The target is a helix-turn-helix domain-containing protein from Enterobacterales.

Target sequence: MTTSYKNITEKAVRSIGSVSAVARKFNFKSSQSVANWIIRNRVPSERVIKLCEFGGWNVTPHELRPDLHPTPTSGIPVQDIPRAQRESE

Starting nanobody, numbered sequentially along its chain: QLQLVESGGGLVQPGGSLRLSCEASGSISSIYFAAWYRQAPGKQRELVAWITSSGRINYADSVKGRFTISRDNAKNTVYLQMNSLRPEDTAIYYCAAFTISPEGATTHWGKGTPVTVSS

Folding the sequences together gives this model.
């Protein structure tokens, strides 16, 4: 059967690896904070972009916290070379 | 490379319906979300609707309840069903796909399909 996640936060974490692996990327002493993010389905605002970046944007800040990132590209670096004209939103 | 081809535009009377299609080819597995934008003469391009690869959807307020975005993964196609069309919906409609790498997002645009809503 296909992979199923409890919530979008688990998908974001599993895009990187185990709960422990993610905790190590954030230099946390234990994996408890990351496990709690999944349980509550809520990543603290200051961790959202970095978590998504670690996962290669497989889950975007918009998907993870739409209350903080209301547009699809919010929090994602724009790769604009070689663009003739920049498009926002 | 990723390519997007829109179709389904045309001339329609107010109250009518159109279904726009955006077929993607090439590196489609890298698409994280697709969107429809529109641009009327003399106006800025505006977001109409978007859909993510996980199925999250959003609409501009001006089109809620009238337009429906959907995706057919077997056909690599994103649709915009436009019902109850009004003259103010007249615009060129653009499909956009956003691909993501560890370095960030890249936007890919179709050429656009014109929609005219007029008596």
């Amino acid at each position: 059967m296909t992979t199923s996640y409890k919530n979008i936060t688990e998908k974001a974490v599993r895009s990187i690896g185990s709960v422990s692996a993610v905790a190590r990327k954030f230099n946390f002493k234990s994996s408890q904070s990351v496990a709690n993010w999944i349980i509550r389905n809520r990543v603290p605002s200051e961790r959202v972009i970095k978590l998504c970046e670690f996962g290669g944007w497989n889950v975007t800040p918009h998907e993870l916290r739409p209350d903080l990132h209301p547009t699809p590209t919010s929090g994602i670096p724009v790769q604009d070379i070689p663009r003739a004209q920049r498009e926002s939103e | 490379q990723l390519q997007l081809v829109e179709s389904g535009g045309g001339l329609v009377q107010p109250g009518g319906s159109l279904r726009l299609s955006c077929e993607a080819s090439g590196s489609i597995s890298s698409i994280y979300f697709a969107a429809w934008y529109r641009q009327a003469p003399g106006k800025q391009r505006e977001l109409v609707a978007w859909i993510t690869s996980s199925g999250r959807i959003n609409y501009a307020d001006s089109v809620k309840g009238r337009f429906t975005i959907s995706r057919d993964n077997a056909k690599n196609t994103v649709y915009l069903q436009m019902n109850s069309l009004r003259p103010e919906d007249t615009a060129i409609y653009y499909c956009a796909a956003f691909t993501i790498s560890p370095e960030g997002a890249t936007t890919h645009w179709g050429k656009g399909t014109p929609v005219t809503v007029s008596s």

All structures and binding effects described here are predicted by computation, not measured in a laboratory.

## Variant 1: p.Ser54His and p.Gly104Tyr

Binder Ser54, in CDR2, has no steady target contact, while Gly104, in CDR3, grazes target Trp57, Ile76 and Pro77. Put simply, p.Ser54His with p.Gly104Tyr is predicted to make this binder stick less tightly, so the starting design remains the parent. No reliable binding pose emerges. Tyrosine may be too bulky for the glycine site, although the histidine could also contribute.

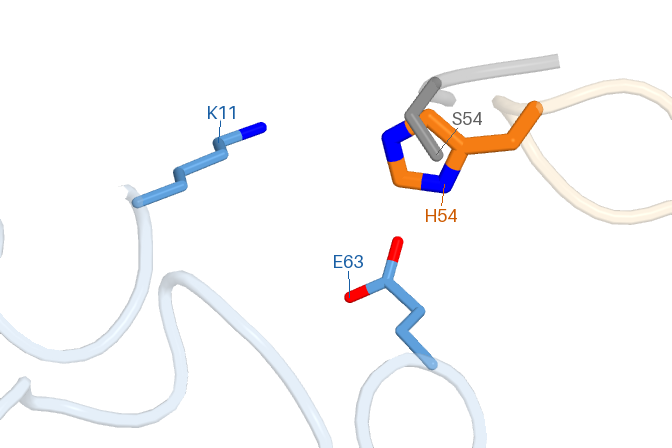
Binder p.Ser54His with target Lys11 and Glu63, showing the old side chain in gray, the new one in orange and target residues in blue. Dashes in these pictures mark polar contacts in a single prediction; the discussion ignores those that don't recur across predictions.

## Variant 2: p.Tyr32Leu and p.Trp50Leu

Binder Tyr32, in CDR1, lacks a consistent partner, whereas Trp50, in CDR2, rests against target Pro72. Predicted binding under p.Tyr32Leu and p.Trp50Leu is greatly impaired, and the pair is dropped. The new contacts are uncertain. Aromatic rings stack well against proline, and leucine probably cannot replace the broad face of tryptophan.

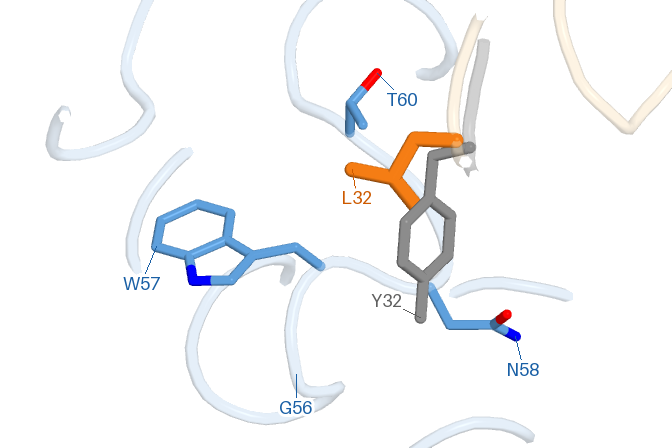
Binder p.Tyr32Leu, overlaid on the parent's pose, with target Gly56, Trp57, Asn58 and Thr60.

## Variant 3: p.Tyr32Thr and p.Phe33Met

These mutations remove neighboring rings from binder CDR1, where Tyr32 has no stable contact and Phe33 lies against target Pro72 and Thr73. Modelled binding after p.Tyr32Thr and p.Phe33Met is much weaker, and the parent stands. The variant cannot be placed with confidence. Flexible methionine may support this target loop less well than a rigid phenyl ring.

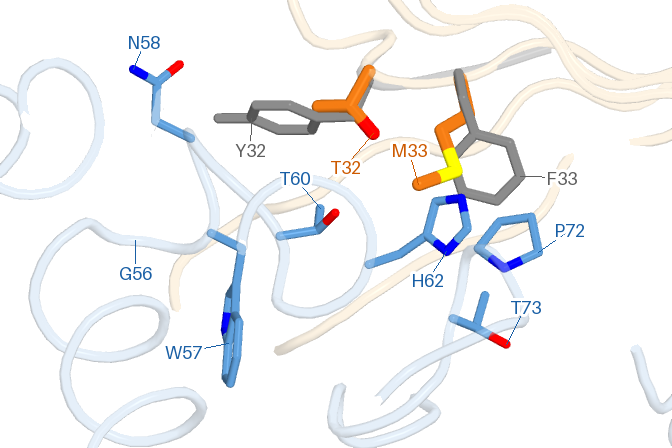
Binder p.Tyr32Thr and p.Phe33Met, overlaid on the parent's pose, with target residues including Trp57, Pro72 and Thr73.

## Variant 4: p.Thr52Asn and p.Gly104Phe

Binder Thr52, in CDR2, makes no lasting contact, and Gly104 lightly touches target Trp57, Ile76 and Pro77. Together, p.Thr52Asn and p.Gly104Phe are expected to make the binder stick far less tightly, and neither is kept. The pose is unresolved. As in variant 1, a ring at binder position 104 may crowd the interface or restrict a backbone shape that glycine allows.

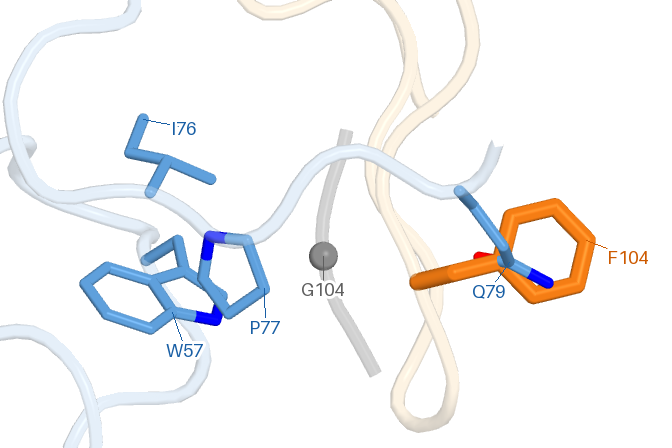
Binder p.Gly104Phe, overlaid on the parent's pose, with target Trp57, Ile76, Pro77 and Gln79.

## Variant 5: p.Tyr32Arg and p.Thr107Leu

Neither binder Tyr32 nor Thr107, in CDR3, engages the target steadily. Computed binding under p.Tyr32Arg and p.Thr107Leu is roughly preserved, and the parent is retained. Arg32 forms a salt bridge with target Glu63 and hydrogen bonds to the backbone of target Trp57 and Asn58. Leu107 only brushes target Gln79 and Ile81. The cost of stripping water from the charged groups may offset the new polar contacts.

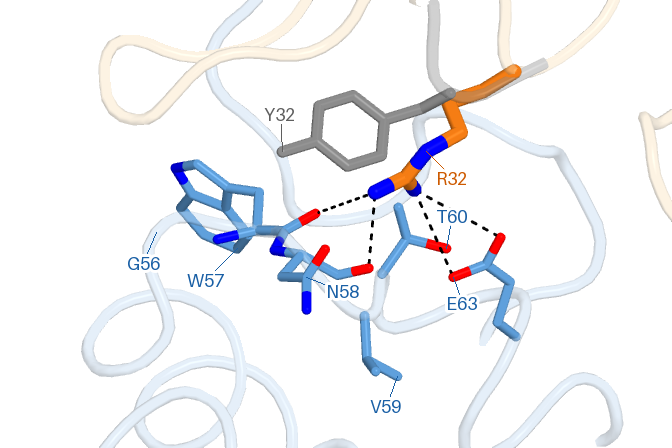
Binder p.Tyr32Arg with target residues including Trp57, Asn58 and Glu63.

## Variant 6: p.Tyr32Asn and p.Arg56Gln

Binder Tyr32 has no regular partner, and Arg56, in CDR2, just reaches target His62 and Pro66. Predicted binding after p.Tyr32Asn and p.Arg56Gln is weaker, so both are discarded. No dependable pose is obtained, and the sparse contacts of the original residues do not explain the loss.

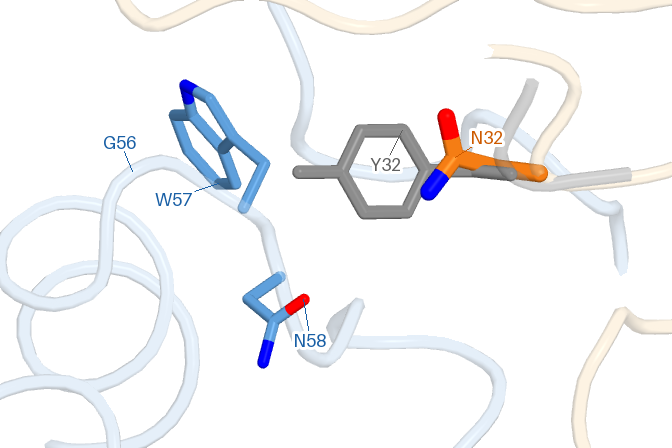
Binder p.Tyr32Asn with target Gly56, Trp57 and Asn58.

## Variant 7: p.Trp50Leu and p.Ile100Val

Binder Trp50 sits against target Pro72, and Ile100, in CDR3, against target Trp57. In the prediction, p.Trp50Leu with p.Ile100Val makes the binder hold much less tightly, and the parent stays. The variant has no well-defined placement. Both mutations shrink hydrophobic side chains, which plausibly loosens the packing against two separate target loops.

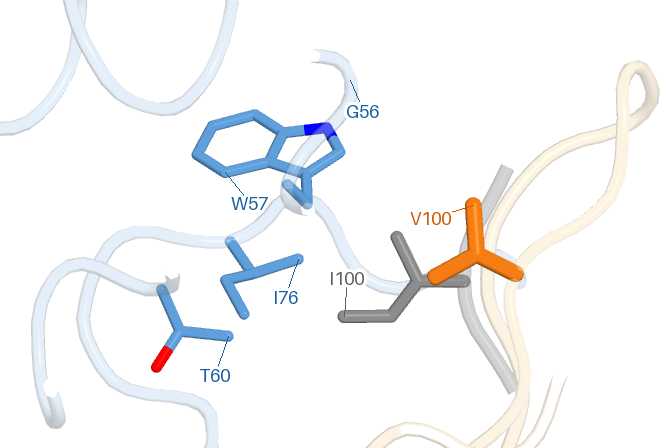
Binder p.Ile100Val, overlaid on the parent's pose, with target Gly56, Trp57, Thr60 and Ile76.

## Variant 8: p.Ile100Met and p.Ser101Thr

In binder CDR3, Ile100 leans on target Trp57, and Ser101 skims target Gly56 and Trp57. Modelled binding under p.Ile100Met and p.Ser101Thr is essentially preserved, and the pair is not adopted. Met100 contacts target Trp57 and Ile76, Thr101 remains marginal, and binder Arg56 gains a hydrogen bond to target His62. Methionine appears long enough to take over the hydrophobic role of isoleucine.

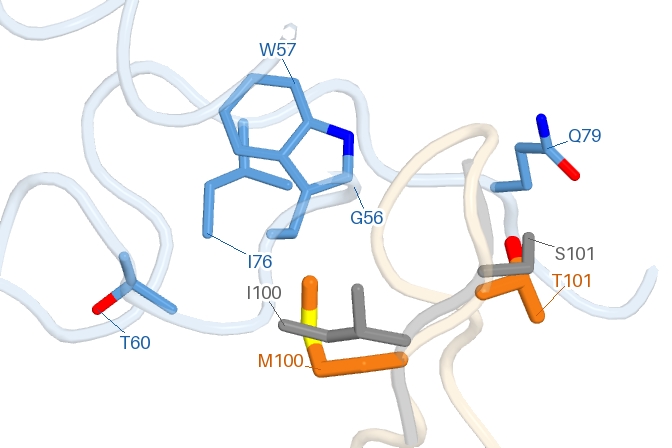
Binder p.Ile100Met and p.Ser101Thr with target residues including Gly56, Trp57 and Ile76.

## Variant 9: p.Arg56Leu and p.Thr106Leu

Binder Arg56 makes glancing contact with target His62 and Pro66, as Thr106, in CDR3, does with target Gln79. Computed binding after p.Arg56Leu and p.Thr106Leu is about the same, leaving the parent in place. Leu56 only grazes target His62, while Leu106 settles against target Gln79 and Ile81. The added packing may be worth little, or losing the arginine may cancel it.

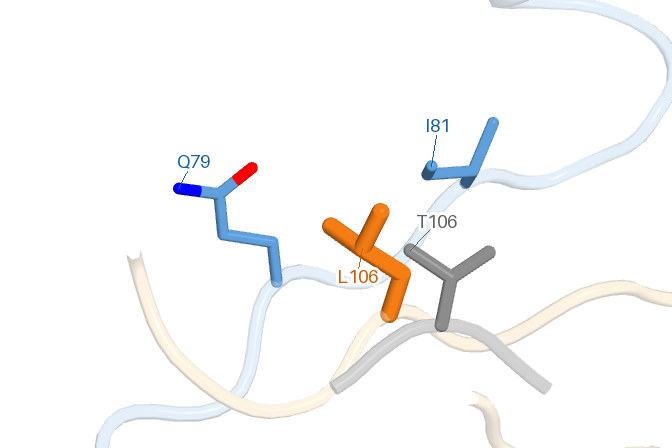
Binder p.Thr106Leu with target Gln79 and Ile81.

## Variant 10: p.Ser101Thr and p.Thr106Ile

Binder Ser101 lies at the fringe of target Gly56 and Trp57, and Thr106 scarcely meets target Gln79. Put simply, p.Ser101Thr with p.Thr106Ile is predicted to make this binder stick more tightly, and the variant becomes the parent. Thr101 keeps the same faint contacts, while Ile106 rests on target Ile81. Hydrophobic pairing along this target strand is a plausible reason, since isoleucine favors an extended backbone, but neither mutation is tested alone.

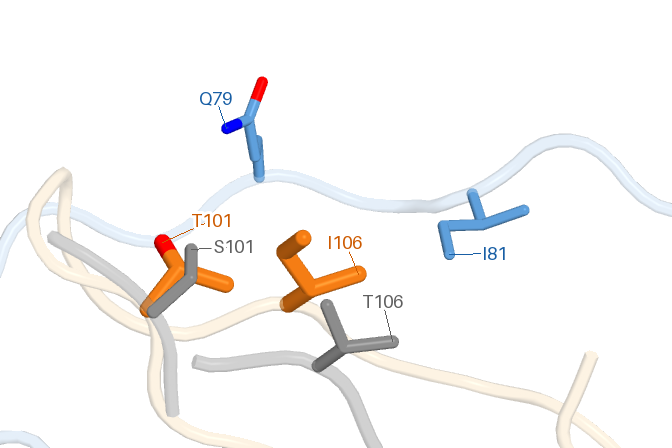
Binder p.Thr106Ile and p.Ser101Thr with target Gln79 and Ile81.

## Variant 11: p.Tyr32Lys and p.Arg56Leu

In the new parent, binder Tyr32 lies against target Thr60, Glu63 and Pro72, with hydrogen bonds to Thr60 and the Pro72 backbone. Binder Arg56 hydrogen bonds to target His62. Predicted binding under p.Tyr32Lys and p.Arg56Leu is severely impaired, and both are rejected. No trustworthy pose results. Leucine cannot make the arginine's hydrogen bond, and lysine's charge may not compensate for the lost tyrosine contacts.

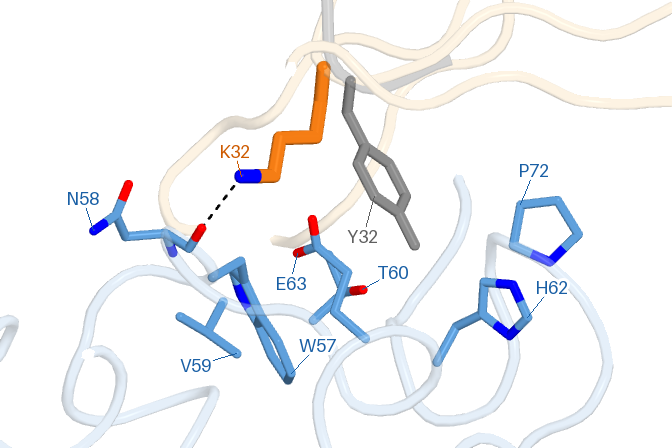
Binder p.Tyr32Lys with target residues including Thr60, Glu63 and Pro72.

## Variant 12: p.Trp50Ile and p.Ala105Phe

Binder Trp50 covers target Pro72, while Ala105, in CDR3, forms backbone-to-backbone hydrogen bonds with target Pro77 and Gln79. Modelled binding after p.Trp50Ile and p.Ala105Phe is far weaker, so the parent is unchanged. The new interface cannot be assigned. Removing the tryptophan ring may be enough to explain this, and a bulky phenylalanine could also push the paired backbones apart.

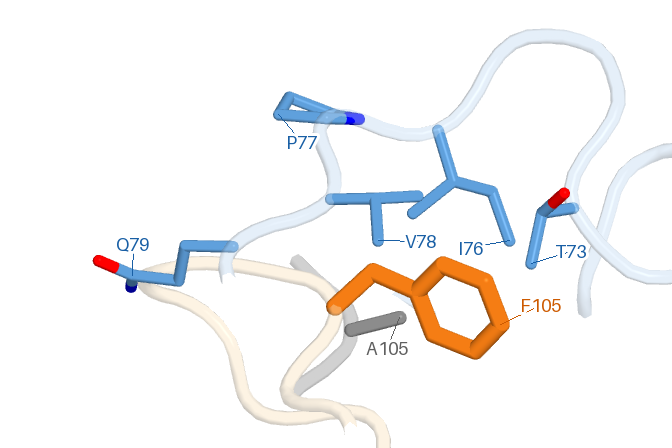
Binder p.Ala105Phe, overlaid on the parent's pose, with target residues including Pro77, Val78 and Gln79.

## Variant 13: p.Trp50Leu and p.Pro102Asn

Binder Trp50 contacts target Pro72, and the backbone of Pro102, in CDR3, hydrogen bonds to target Trp57. Combining p.Trp50Leu and p.Pro102Asn is expected to make the binder stick much less tightly, and neither is carried forward. The pose is again uncertain. Every variant lacking Trp50 fares poorly, suggesting that its ring matters, although replacing proline may also loosen CDR3.

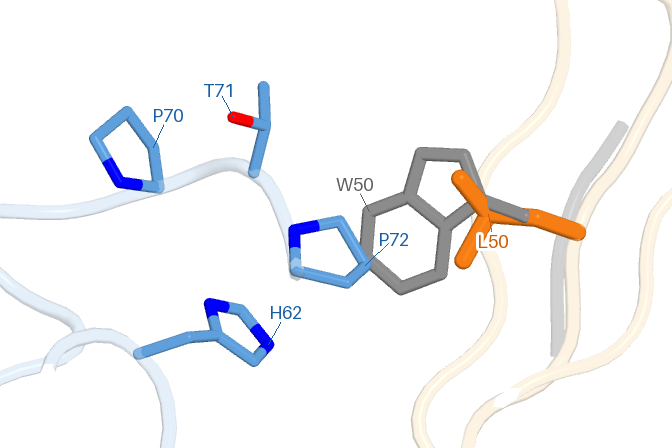
Binder p.Trp50Leu, overlaid on the parent's pose, with target His62, Pro70, Thr71 and Pro72.

## Variant 14: p.Phe33Met and p.Ile100Leu

Binder Phe33 presses against target Pro72 and Thr73, and Ile100 against target Trp57. Computed binding under p.Phe33Met and p.Ile100Leu is strongly impaired, and the pair is set aside. No convincing arrangement of the complex is found. Both replacements remain hydrophobic, so shape probably matters here, and the similar result in variant 3 points toward the missing phenyl ring.

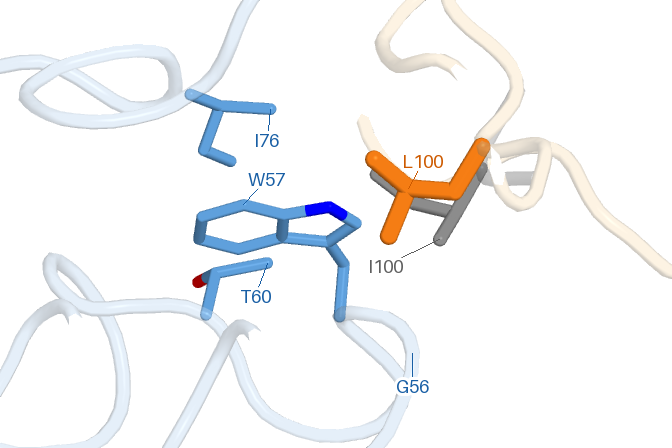
Binder p.Ile100Leu, overlaid on the parent's pose, with target Gly56, Trp57, Thr60 and Ile76.

## Variant 15: p.Tyr32Arg and p.Thr107Arg

Binder Tyr32 engages target Thr60, Glu63 and Pro72, and in this parent Thr107 pairs its backbone with that of target Gln79. Predicted binding after p.Tyr32Arg and p.Thr107Arg is stronger, and this variant becomes the parent.

Arg32 forms a salt bridge with target Glu63 and a hydrogen bond to the target Asn58 backbone. Arg107 lies along target Val78 and Asp80, forms a salt bridge with that aspartate, and pairs its backbone with target Gln79 and Ile81. Binder framework residue Trp109 also gains a hydrogen bond to target Asp80. Matching both acidic sites probably helps. The neutral result of variant 5, which has Arg32 with Leu107, hints at a role for Arg107, but the parents differ.

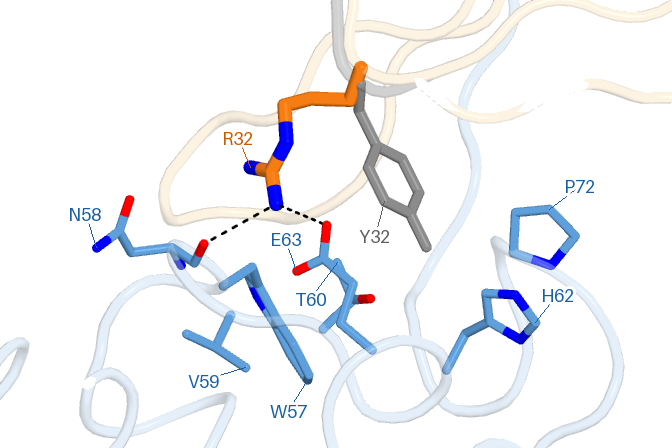
Binder p.Tyr32Arg with target residues including Asn58, Thr60, Glu63 and Pro72.

## Variant 16: p.Phe33Leu and p.Pro102Thr

Binder Phe33 spans target Pro72 and Thr73, and the Pro102 backbone hydrogen bonds to target Trp57. Put simply, p.Phe33Leu with p.Pro102Thr makes the modelled binder stick far less tightly, and both are dropped. Leu33 reaches only target Pro72, and Thr102 meets target Gly56 without the former hydrogen bond. Binder Arg56 also loses its packing against target His62. Reduced coverage of the target's proline loop and a less rigid CDR3 could each contribute.

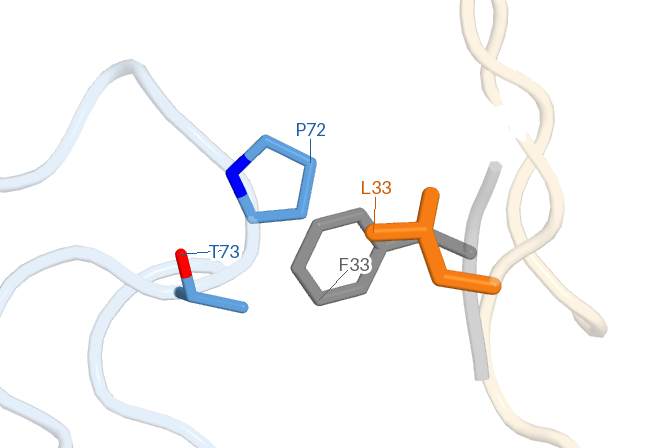
Binder p.Phe33Leu with target Pro72 and Thr73.

## Variant 17: p.Asn58Gly and p.Thr101Arg

Binder Asn58, in CDR2, has no persistent target contact, and Thr101 only brushes target Gly56 and Trp57. Predicted binding under p.Asn58Gly and p.Thr101Arg is improved, and both pass into the parent. Neither new residue gains a contact. Instead, packing appears between binder Trp50 and target Thr71, binder His108 and target Ile81, and binder Trp109 and target Asp80. The effect may be indirect, as contacts at the mutated sites do not explain it.

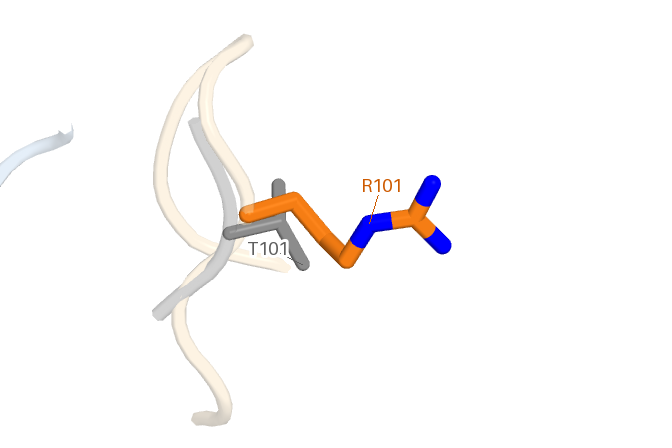
Binder p.Thr101Arg, with no target residue near enough to be drawn.

## Variant 18: p.Pro102Arg and p.Gly104Arg

Binder Pro102 holds its backbone hydrogen bond to target Trp57, and Gly104 skirts target Trp57, Ile76 and Pro77. Computed binding after p.Pro102Arg and p.Gly104Arg is much weaker, and the parent is kept. Arg104 rests on target Pro77, but Arg102 has no steady partner. Binder Trp50 and Trp109 lose their packing against target Thr71 and Asp80, respectively, although binder Arg56 now lies against target Pro66. Binder Glu103 also approaches the like-charged target Glu53. CDR3 may be distorted by losing both proline and glycine, with repulsion adding to the cost.

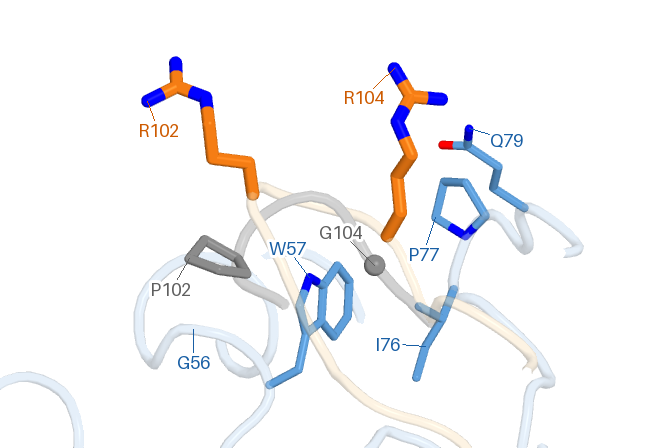
Binder p.Gly104Arg and p.Pro102Arg with target residues including Trp57, Ile76 and Pro77.

## Resulting design and target preferences

Variant 17 is the best design overall, with a confidently modelled interface and far better predicted binding than the starting nanobody. Relative to that sequence, it carries p.Tyr32Arg, p.Asn58Gly, p.Ser101Arg, p.Thr106Ile and p.Thr107Arg.

Final sequence: QLQLVESGGGLVQPGGSLRLSCEASGSISSIRFAAWYRQAPGKQRELVAWITSSGRIGYADSVKGRFTISRDNAKNTVYLQMNSLRPEDTAIYYCAAFTIRPEGAIRHWGKGTPVTVSS

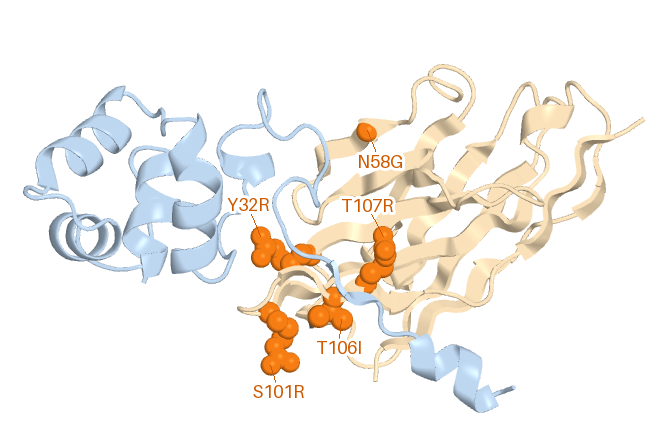
The whole final complex, with the target in pale blue, the binder in pale orange and side chains that differ from the start as orange spheres.

Because all mutations come in pairs, preferences at single positions are inferences. The predictions favor aromatic binder residues around target Pro72 and Thr73, namely Phe33 and Trp50, accompanied by Thr52 and the unvaried Phe98. Target Trp57 is best served by a hydrophobic isoleucine or methionine at binder position 100 and a backbone hydrogen bond from binder Pro102.

They also favor CDR3 running alongside target Pro77 to Ile81, with backbone pairing at binder positions 105 and 107, a hydrophobic Ile106, and support from binder His108 and Trp109. Arginines at binder positions 32 and 107 complement target Glu63 and Asp80, while binder Arg56 supplies a hydrogen bond to target His62.

The predictions disfavor replacing the rings of binder Phe33 or Trp50 with nonaromatic side chains, removing Pro102, or placing bulky residues at Gly104 and possibly Ala105.